# Fitting a minibinder to an excinuclease

This site on the excinuclease poses a problem of mixed chemistry. Methionines and aromatic rings, which favor burial away from water, lie among lysines and asparagines, which need water or polar partners. A helical minibinder of 94 residues has to accommodate both. All structures and binding outcomes described here are computed, not measured.

Target sequence: MLNKKILLVAMLSAGFTATVQAADEVHHLNFKEAVDRAVADGTLDGSVKFYLSGTKSGGKVIQKDVVTNKKTNGFAKSAEDSCDWVLRSALIQMQNNAKAQGANAVTNIVSYFKSNETRSTTTYDCYKGTMMAGVTLKGDIVKF

Starting binder and first baseline: EILRYLLRFGNGEDSDELWRDFENFFFREESFFLNQQDKEEFRRKLREFIRRLRRRLRQVNGSAEEIILIIAEAMYEFLEELFEDESDSDDNNQ

Co-folded model of the target and the binder:
Amino acid sequence: MLNKKILLVAMLSAGFTATVQAADEVHHLNFKEAVDRAVADGTLDGSVKFYLSGTKSGGKVIQKDVVTNKKTNGFAKSAEDSCDWVLRSALIQMQNNAKAQGANAVTNIVSYFKSNETRSTTTYDCYKGTMMAGVTLKGDIVKF
Amino acid sequence: EILRYLLRFGNGEDSDELWRDFENFFFREESFFLNQQDKEEFRRKLREFIRRLRRRLRQVNGSAEEIILIIAEAMYEFLEELFEDESDSDDNNQ
Repeated sequence: MLNKKILLVAMLSAGFTATVQAADEVHHLNFKEAVDRAVADGTLDGSVKFYLSGTKSGGKVIQKDVVTNKKTNGFAKSAEDSCDWVLRSALIQMQNNAKAQGANAVTNIVSYFKSNETRSTTTYDCYKGTMMAGVTLKGDIVKF
Repeated sequence: EILRYLLRFGNGEDSDELWRDFENFFFREESFFLNQQDKEEFRRKLREFIRRLRRRLRQVNGSAEEIILIIAEAMYEFLEELFEDESDSDDNNQ
């Protein structure tokens, strides 16, 4: 029964507009805060550092322009919750990829949804539709 | 927009046009997938889900609210299963 009330509220929120829009909303969310939460709760082990484009230079580039694309169930969920979940999934994959190559950082991270680059020094882009939330990031695997 | 489809289902509409429009509403989100193989898998699973849901609703004798809740719960479960496979795959590779 609690699920039903949540579903009703979410459906009203998601479907209330009369406009025919592309389903995806872009949300610009704080990247450092999301990474810090993931380290604090143990989702990330801290061995790999993550840097948005323009915030860290140097290091030996092991693999350039690595794309990570993750999606999660966004139906009847807030963008805040679904976006945080899907970013964590993307960060885990980037961490494991970097560790597998002996690296300790992912740098020059940009948002790369539908192959469109969006740069920010503070935020990442999360796309939220009726069914899904998704994050696409592109970055370089680097060793310092 | 999703609420409009749900209200039509709740009023008892069962037309090929409604089901096609409902299915197409979700096909728009295939852009979340990077490659054609994943998009095709998503489409195949969605079509199967729609077929099963349509068959289920023909067997239901309930109020508009009951029908709408059945559809919403089925959608939630479909999406949980859809992304559970992706999550399991990531875990297995780690």

## Trial 1

Q: What does F32→Y/F42→Y/Y76→R/D90→Q do to the binder?

A: The model rates it much less likely to bind, so the baseline stays. Binder F32 originally nestles among target residues including F113, Y127 and M132, while binder F42 meets target M132 and binder Y76 lies against target F75 and K77. Added polarity may disturb this packing, but the variant cannot be placed reliably, and no single replacement can be blamed.

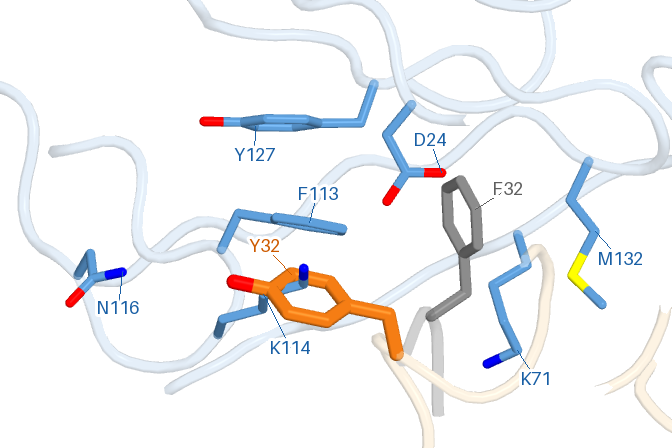
F32→Y is overlaid on the baseline pose, with the old side chain gray, the new one orange, and target residues including F113, Y127 and M132 blue. Throughout, dashed lines are the polar contacts of just the one model drawn; some don't hold up in repeat predictions, and the text doesn't count them.

## Trial 2

Q: How does E30→V, in helix 2, fare?

A: The variant is more likely to bind, by the model, and becomes the baseline. The glutamate has no stable partner on the target, whereas valine rests against target M131 and M132. A compact nonpolar group probably suits these methionines better than a charge does. The binder also shifts, and its F32 gains a backbone hydrogen bond to target K114.

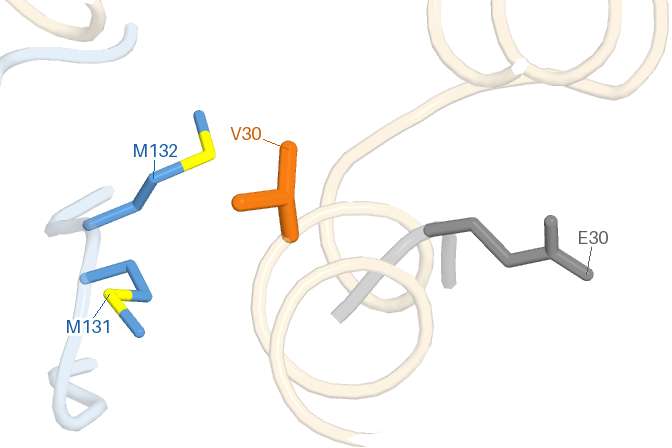
E30→V is shown beside target M131 and M132, with the old binder overlaid on the new pose.

## Trial 3

Q: What follows from F33→H/M75→F/Y76→Q/D90→E?

A: Binding becomes far less likely in the model, and the baseline holds. Binder F33 sits against target F113, Y127 and M132, and binder M75 and Y76 cover target F75. Histidine and glutamine may be too polar for those surfaces, or the new phenylalanine too bulky. With no dependable pose for the variant, the cause stays open.

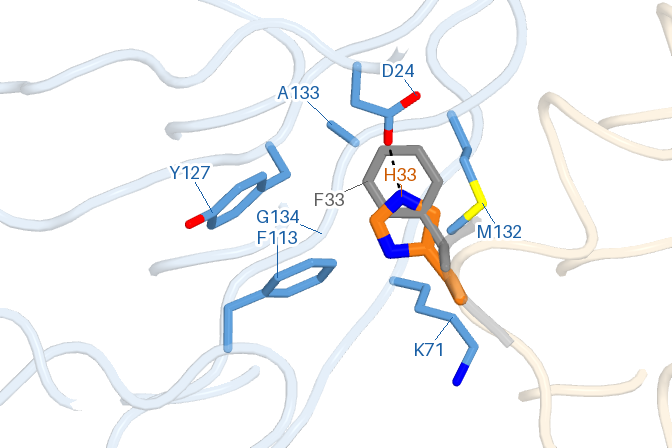
F33→H is shown with target residues including F113, Y127 and M132.

## Trial 4

Q: What is the effect of F83→Q, at the end of helix 4?

A: By the model, this design is more likely to bind, and it takes over as the baseline. Phenylalanine lies across target K71, T72, N73 and M132. Glutamine instead forms hydrogen bonds with target T72 and the backbone of N73. Satisfying this polar strand plausibly makes up for the lost ring.

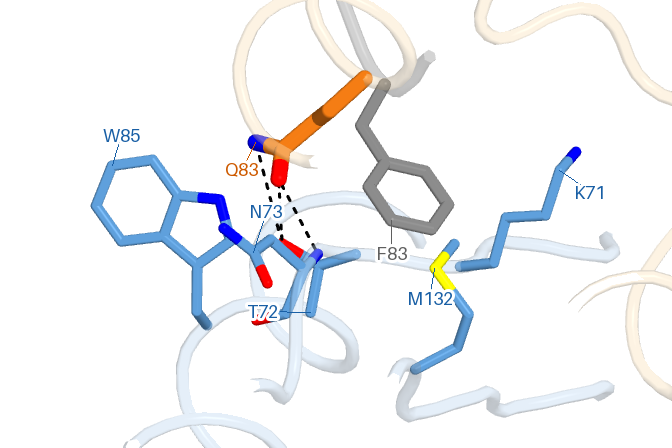
F83→Q appears with target K71, T72, N73, W85 and M132.

## Trial 5

Q: What happens with F25→Y, in helix 2?

A: The model finds it about as likely to bind, so the baseline is unchanged. Either ring leans on target M131, and the added hydroxyl finds no hydrogen-bond partner on the target.

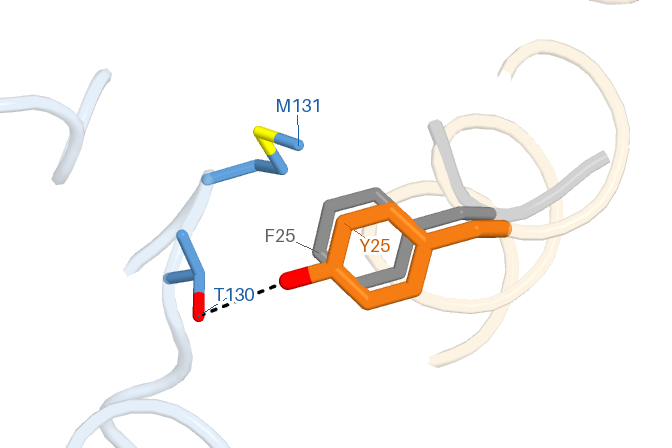
F25→Y is shown beside target T130 and M131.

## Trial 6

Q: How does the binder respond to F32→K/F33→L/A72→E/Y76→K?

A: It is much less likely to bind, by the model, and the replacements are dropped. In the baseline, binder F32 and F33 both meet target F113 and Y127, while binder A72 and Y76 meet target F75. The variant has no trustworthy placement. Removing rings and bringing charges to nonpolar surfaces could each contribute.

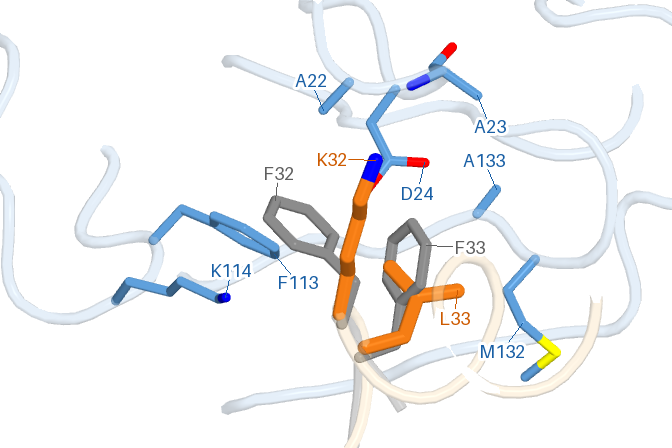
F33→L/F32→K is overlaid on the baseline pose near target D24, F113, K114 and M132.

## Trial 7

Q: Where does E73→F/E80→H/Q83→H/D91→L lead?

A: The model makes binding far less likely, and the baseline stands. Binder E73 loses its salt bridge to target K4. Binder E80 gives up a salt bridge to target K77 and a hydrogen bond to target N73, which histidine only grazes. Binder H83 still bonds to the target backbone, so the lost charge pairs are plausible culprits, though the pose also moves and no replacement is isolated.

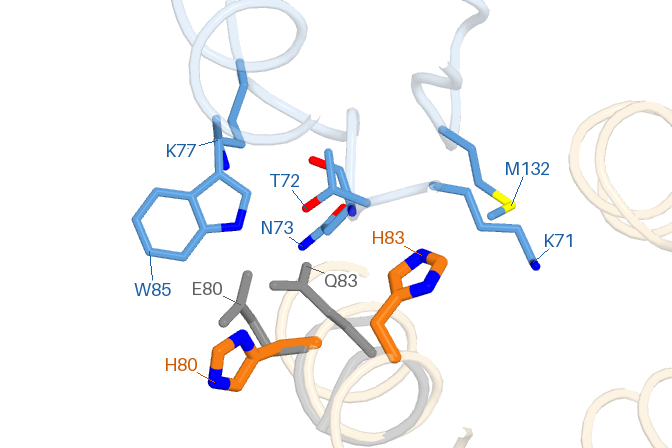
Q83→H/E80→H is shown with target residues including T72, N73 and K77.

## Trial 8

Q: What does F33→D do on its own?

A: It leaves the design much less likely to bind in the model, and is not kept. This helix 2 phenylalanine fits against target F113, Y127, M132, A133 and G134, with target D24 alongside. No reliable pose emerges with aspartate, which presumably leaves that largely nonpolar patch unfilled and brings a negative charge near another.

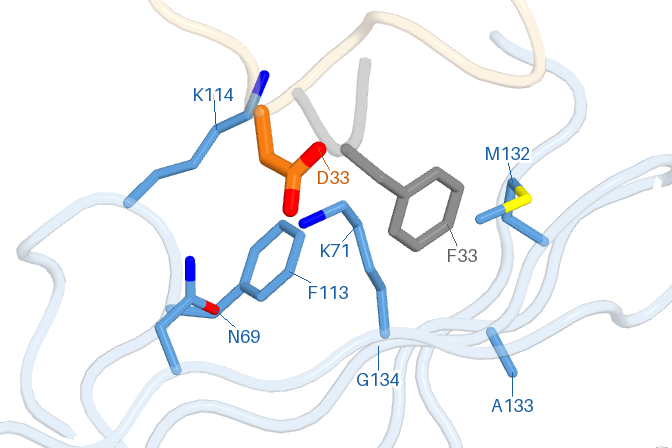
F33→D is overlaid on the baseline pose near target F113, M132, A133 and G134.

## Trial 9

Q: How does A72→L/E73→W/D88→Q/D90→W compare with the baseline?

A: The model judges it less likely to bind, so it is set aside. Binder L72 keeps alanine's contact with target F75 but not with target L7, and binder W73 forfeits the salt bridge to target K4. In the binder's tail, Q88 stays free while W90 reaches target K71 and M132. That new packing apparently fails to offset the losses.

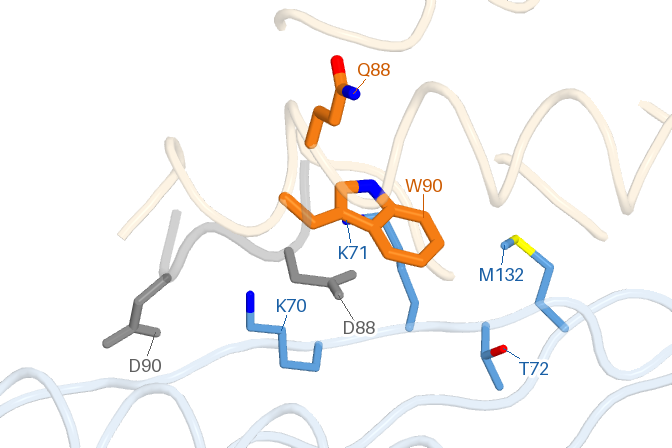
D90→W/D88→Q is shown near target K70, K71, T72 and M132, with the old binder overlaid on the new pose.

## Trial 10

Q: What comes of D38→E, in helix 3?

A: Binding is about equally likely, by the model, and the baseline keeps D38. The longer acid reaches target K71 and forms a salt bridge, while binder F33 loses touch with that lysine. The changes may cancel, or the ion pair may barely repay the cost of displacing water.

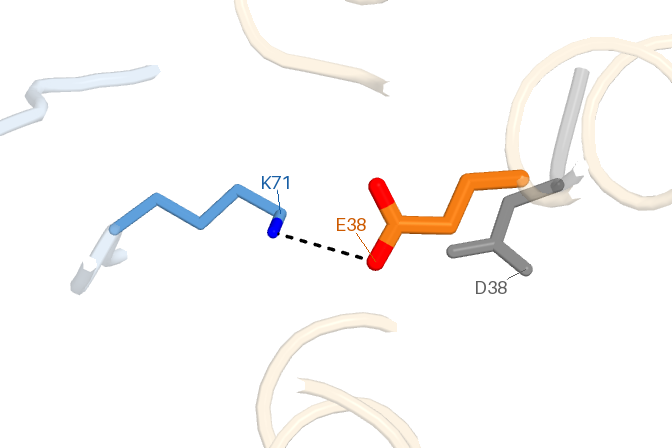
D38→E appears beside target K71.

## Trial 11

Q: What about L3→Q/L6→G/F25→V/L79→F?

A: This variant is far less likely to bind, according to the model, and goes no further. The original side chains all make nonpolar contacts: binder L3 with target F16, L6 with target M11, F25 with target M131, and L79 with target F75 and M131. Reshaping them may spoil the fit, and glycine may loosen helix 1, but the variant's pose is too uncertain to tell.

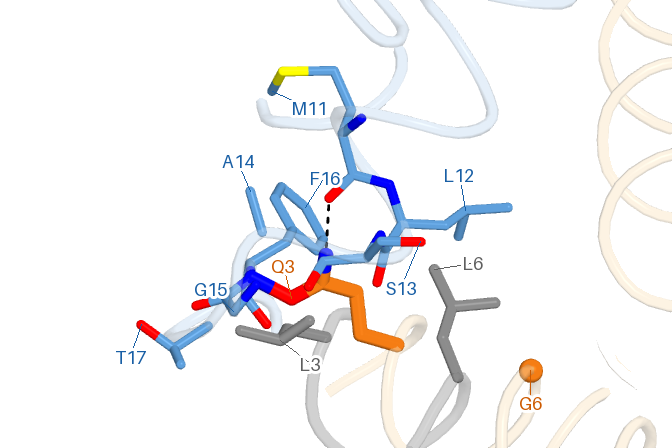
L3→Q/L6→G is shown with target residues including M11, L12 and F16.

## Trial 12

Q: How does V30→F change the picture?

A: By the model, the design is much less likely to bind, so valine stays. Valine touches both target M131 and M132, whereas the ring touches only M132, and binder Y76 also loses contact with target L2 and K77. Alongside the earlier result with glutamate, this suggests that position 30 needs compactness as well as nonpolar character.

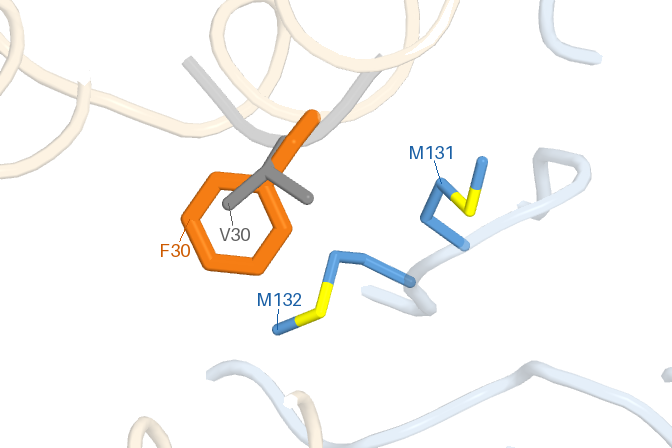
V30→F is shown beside target M131 and M132.

## Trial 13

Q: What results from I2→L/F25→Y/Q83→F/E84→G?

A: The combination is more likely to bind in the model and becomes the baseline. Binder L2 keeps isoleucine's contact with target T130 and adds target F75, while binder Y25 stays on target M131. Binder F83 trades glutamine's hydrogen bonds for wider packing across target K71, T72 and M132, plus a backbone hydrogen bond to T72. Binder G84 brushes target T72 and W85.

Earlier, F25→Y alone is neutral and glutamine outranks phenylalanine at position 83, so context seems to matter. Glycine may let the helix end settle differently, but the credit belongs to the whole set.

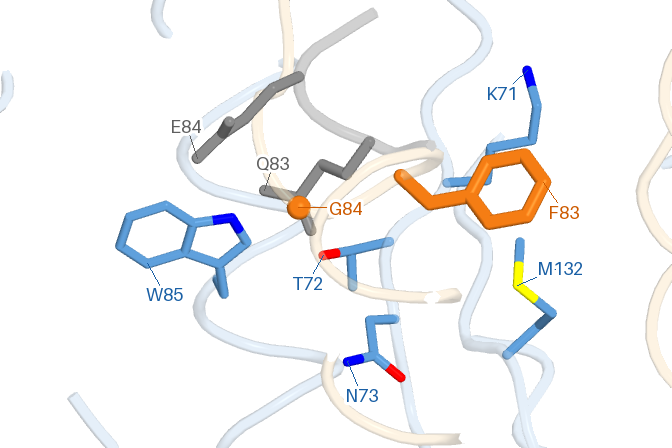
Q83→F/E84→G appears with target K71, T72, N73, W85 and M132.

## Trial 14

Q: What does E29→L, in helix 2, bring?

A: The model considers it far less likely to bind, and E29 is retained. The glutamate rests on target M131 near the like-charged target D24, so removing its charge might seem helpful. Yet leucine yields no dependable pose. The baseline's contacts do not explain this result.

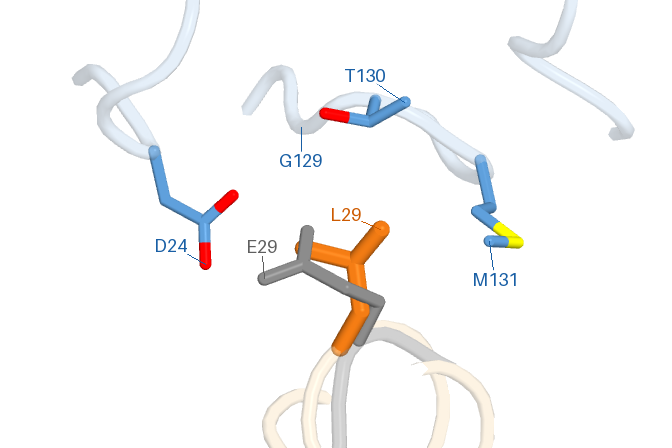
E29→L is overlaid on the baseline pose near target D24, G129, T130 and M131.

## Trial 15

Q: How does L3→F, in helix 1, turn out?

A: It is roughly as likely to bind, by the model, and the baseline remains. In the current pose neither side chain holds a steady contact with the target, which probably explains the indifference.

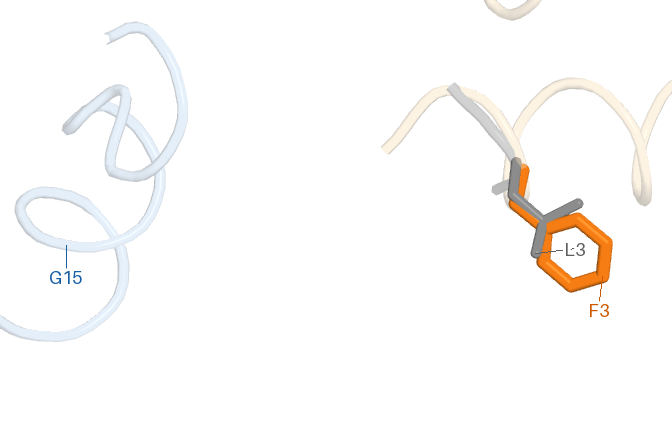
L3→F is shown with target G15.

## Trial 16

Q: What is the outcome of N93→I, in the binder's tail?

A: The modelled likelihood of binding hardly moves, so the replacement is not adopted. Asparagine has no lasting target contact, and isoleucine only skims target N69. Binder D88 gains a salt bridge to target K71, but contacts from a presumably mobile tail may be worth little.

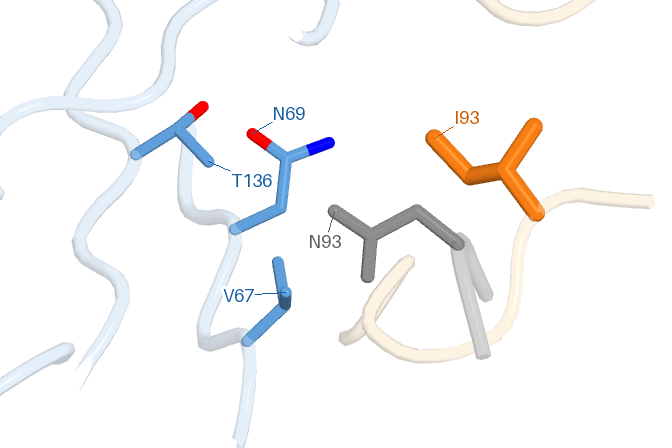
N93→I appears near target V67, N69 and T136.

## Trial 17

Q: How does the design fare with L6→A/F33→P/L79→Y/E80→R?

A: It is much less likely to bind, by the model, and the baseline is kept. Proline takes the binder's aromatic ring away from target F113 and Y127 and can distort helix 2. Tyrosine adds bulk near target F75 and M131, and arginine puts a positive charge where glutamate pairs with target K77. Any of these could matter, and there is no reliable pose to distinguish them.

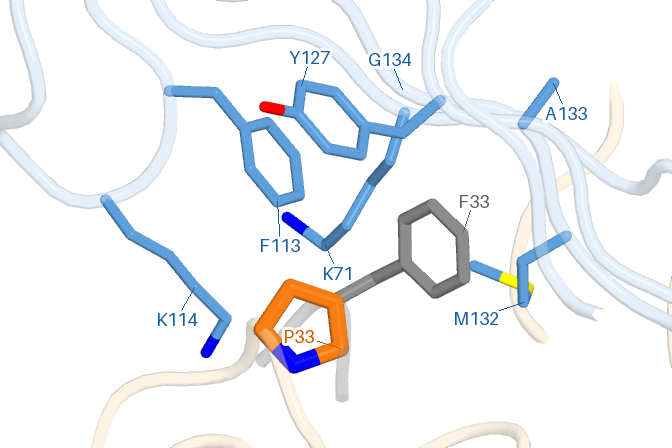
F33→P is overlaid on the baseline pose near target F113, Y127 and M132.

## The resulting design

The best design comes from trial 13 and differs from the start by I2→L/F25→Y/E30→V/E84→G, with position 83 back at phenylalanine. The model rates it far more likely to bind than the start and predicts its interface with confidence.

Final sequence: ELLRYLLRFGNGEDSDELWRDFENYFFREVSFFLNQQDKEEFRRKLREFIRRLRRRLRQVNGSAEEIILIIAEAMYEFLEELFGDESDSDDNNQ

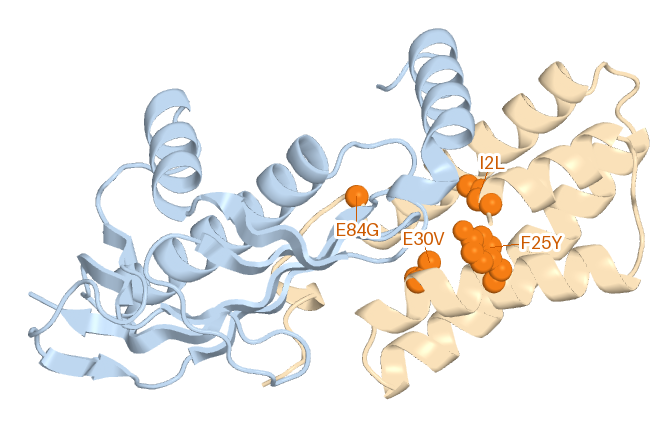
The final complex shows the target in pale blue and the binder in pale orange, with side chains that differ from the start as orange spheres.

## What this target wants from a binder

The predictions favor close nonpolar packing around target M131, M132, F113 and F75. On binder helix 2, that means a compact valine at 30, aromatic rings at 25 and 26, and phenylalanines at 32 and 33. Binder L2, A72, M75, Y76 and L79 cover target F75, although they are only varied in groups.

At the polar edge, the predictions favor keeping binder E29, for unclear reasons, and are consistent with keeping binder E80 paired with target N73 and K77. Binder position 83 can meet the target strand around T72 through glutamine's hydrogen bonds or phenylalanine's packing, the latter accompanied by G84 in the best design.

The clearest things to avoid are aspartate at 33, a bulky ring or glutamate at 30, and leucine at 29. Extra salt bridges to target K71 and light contacts from the binder's tail bring no evident predicted gain.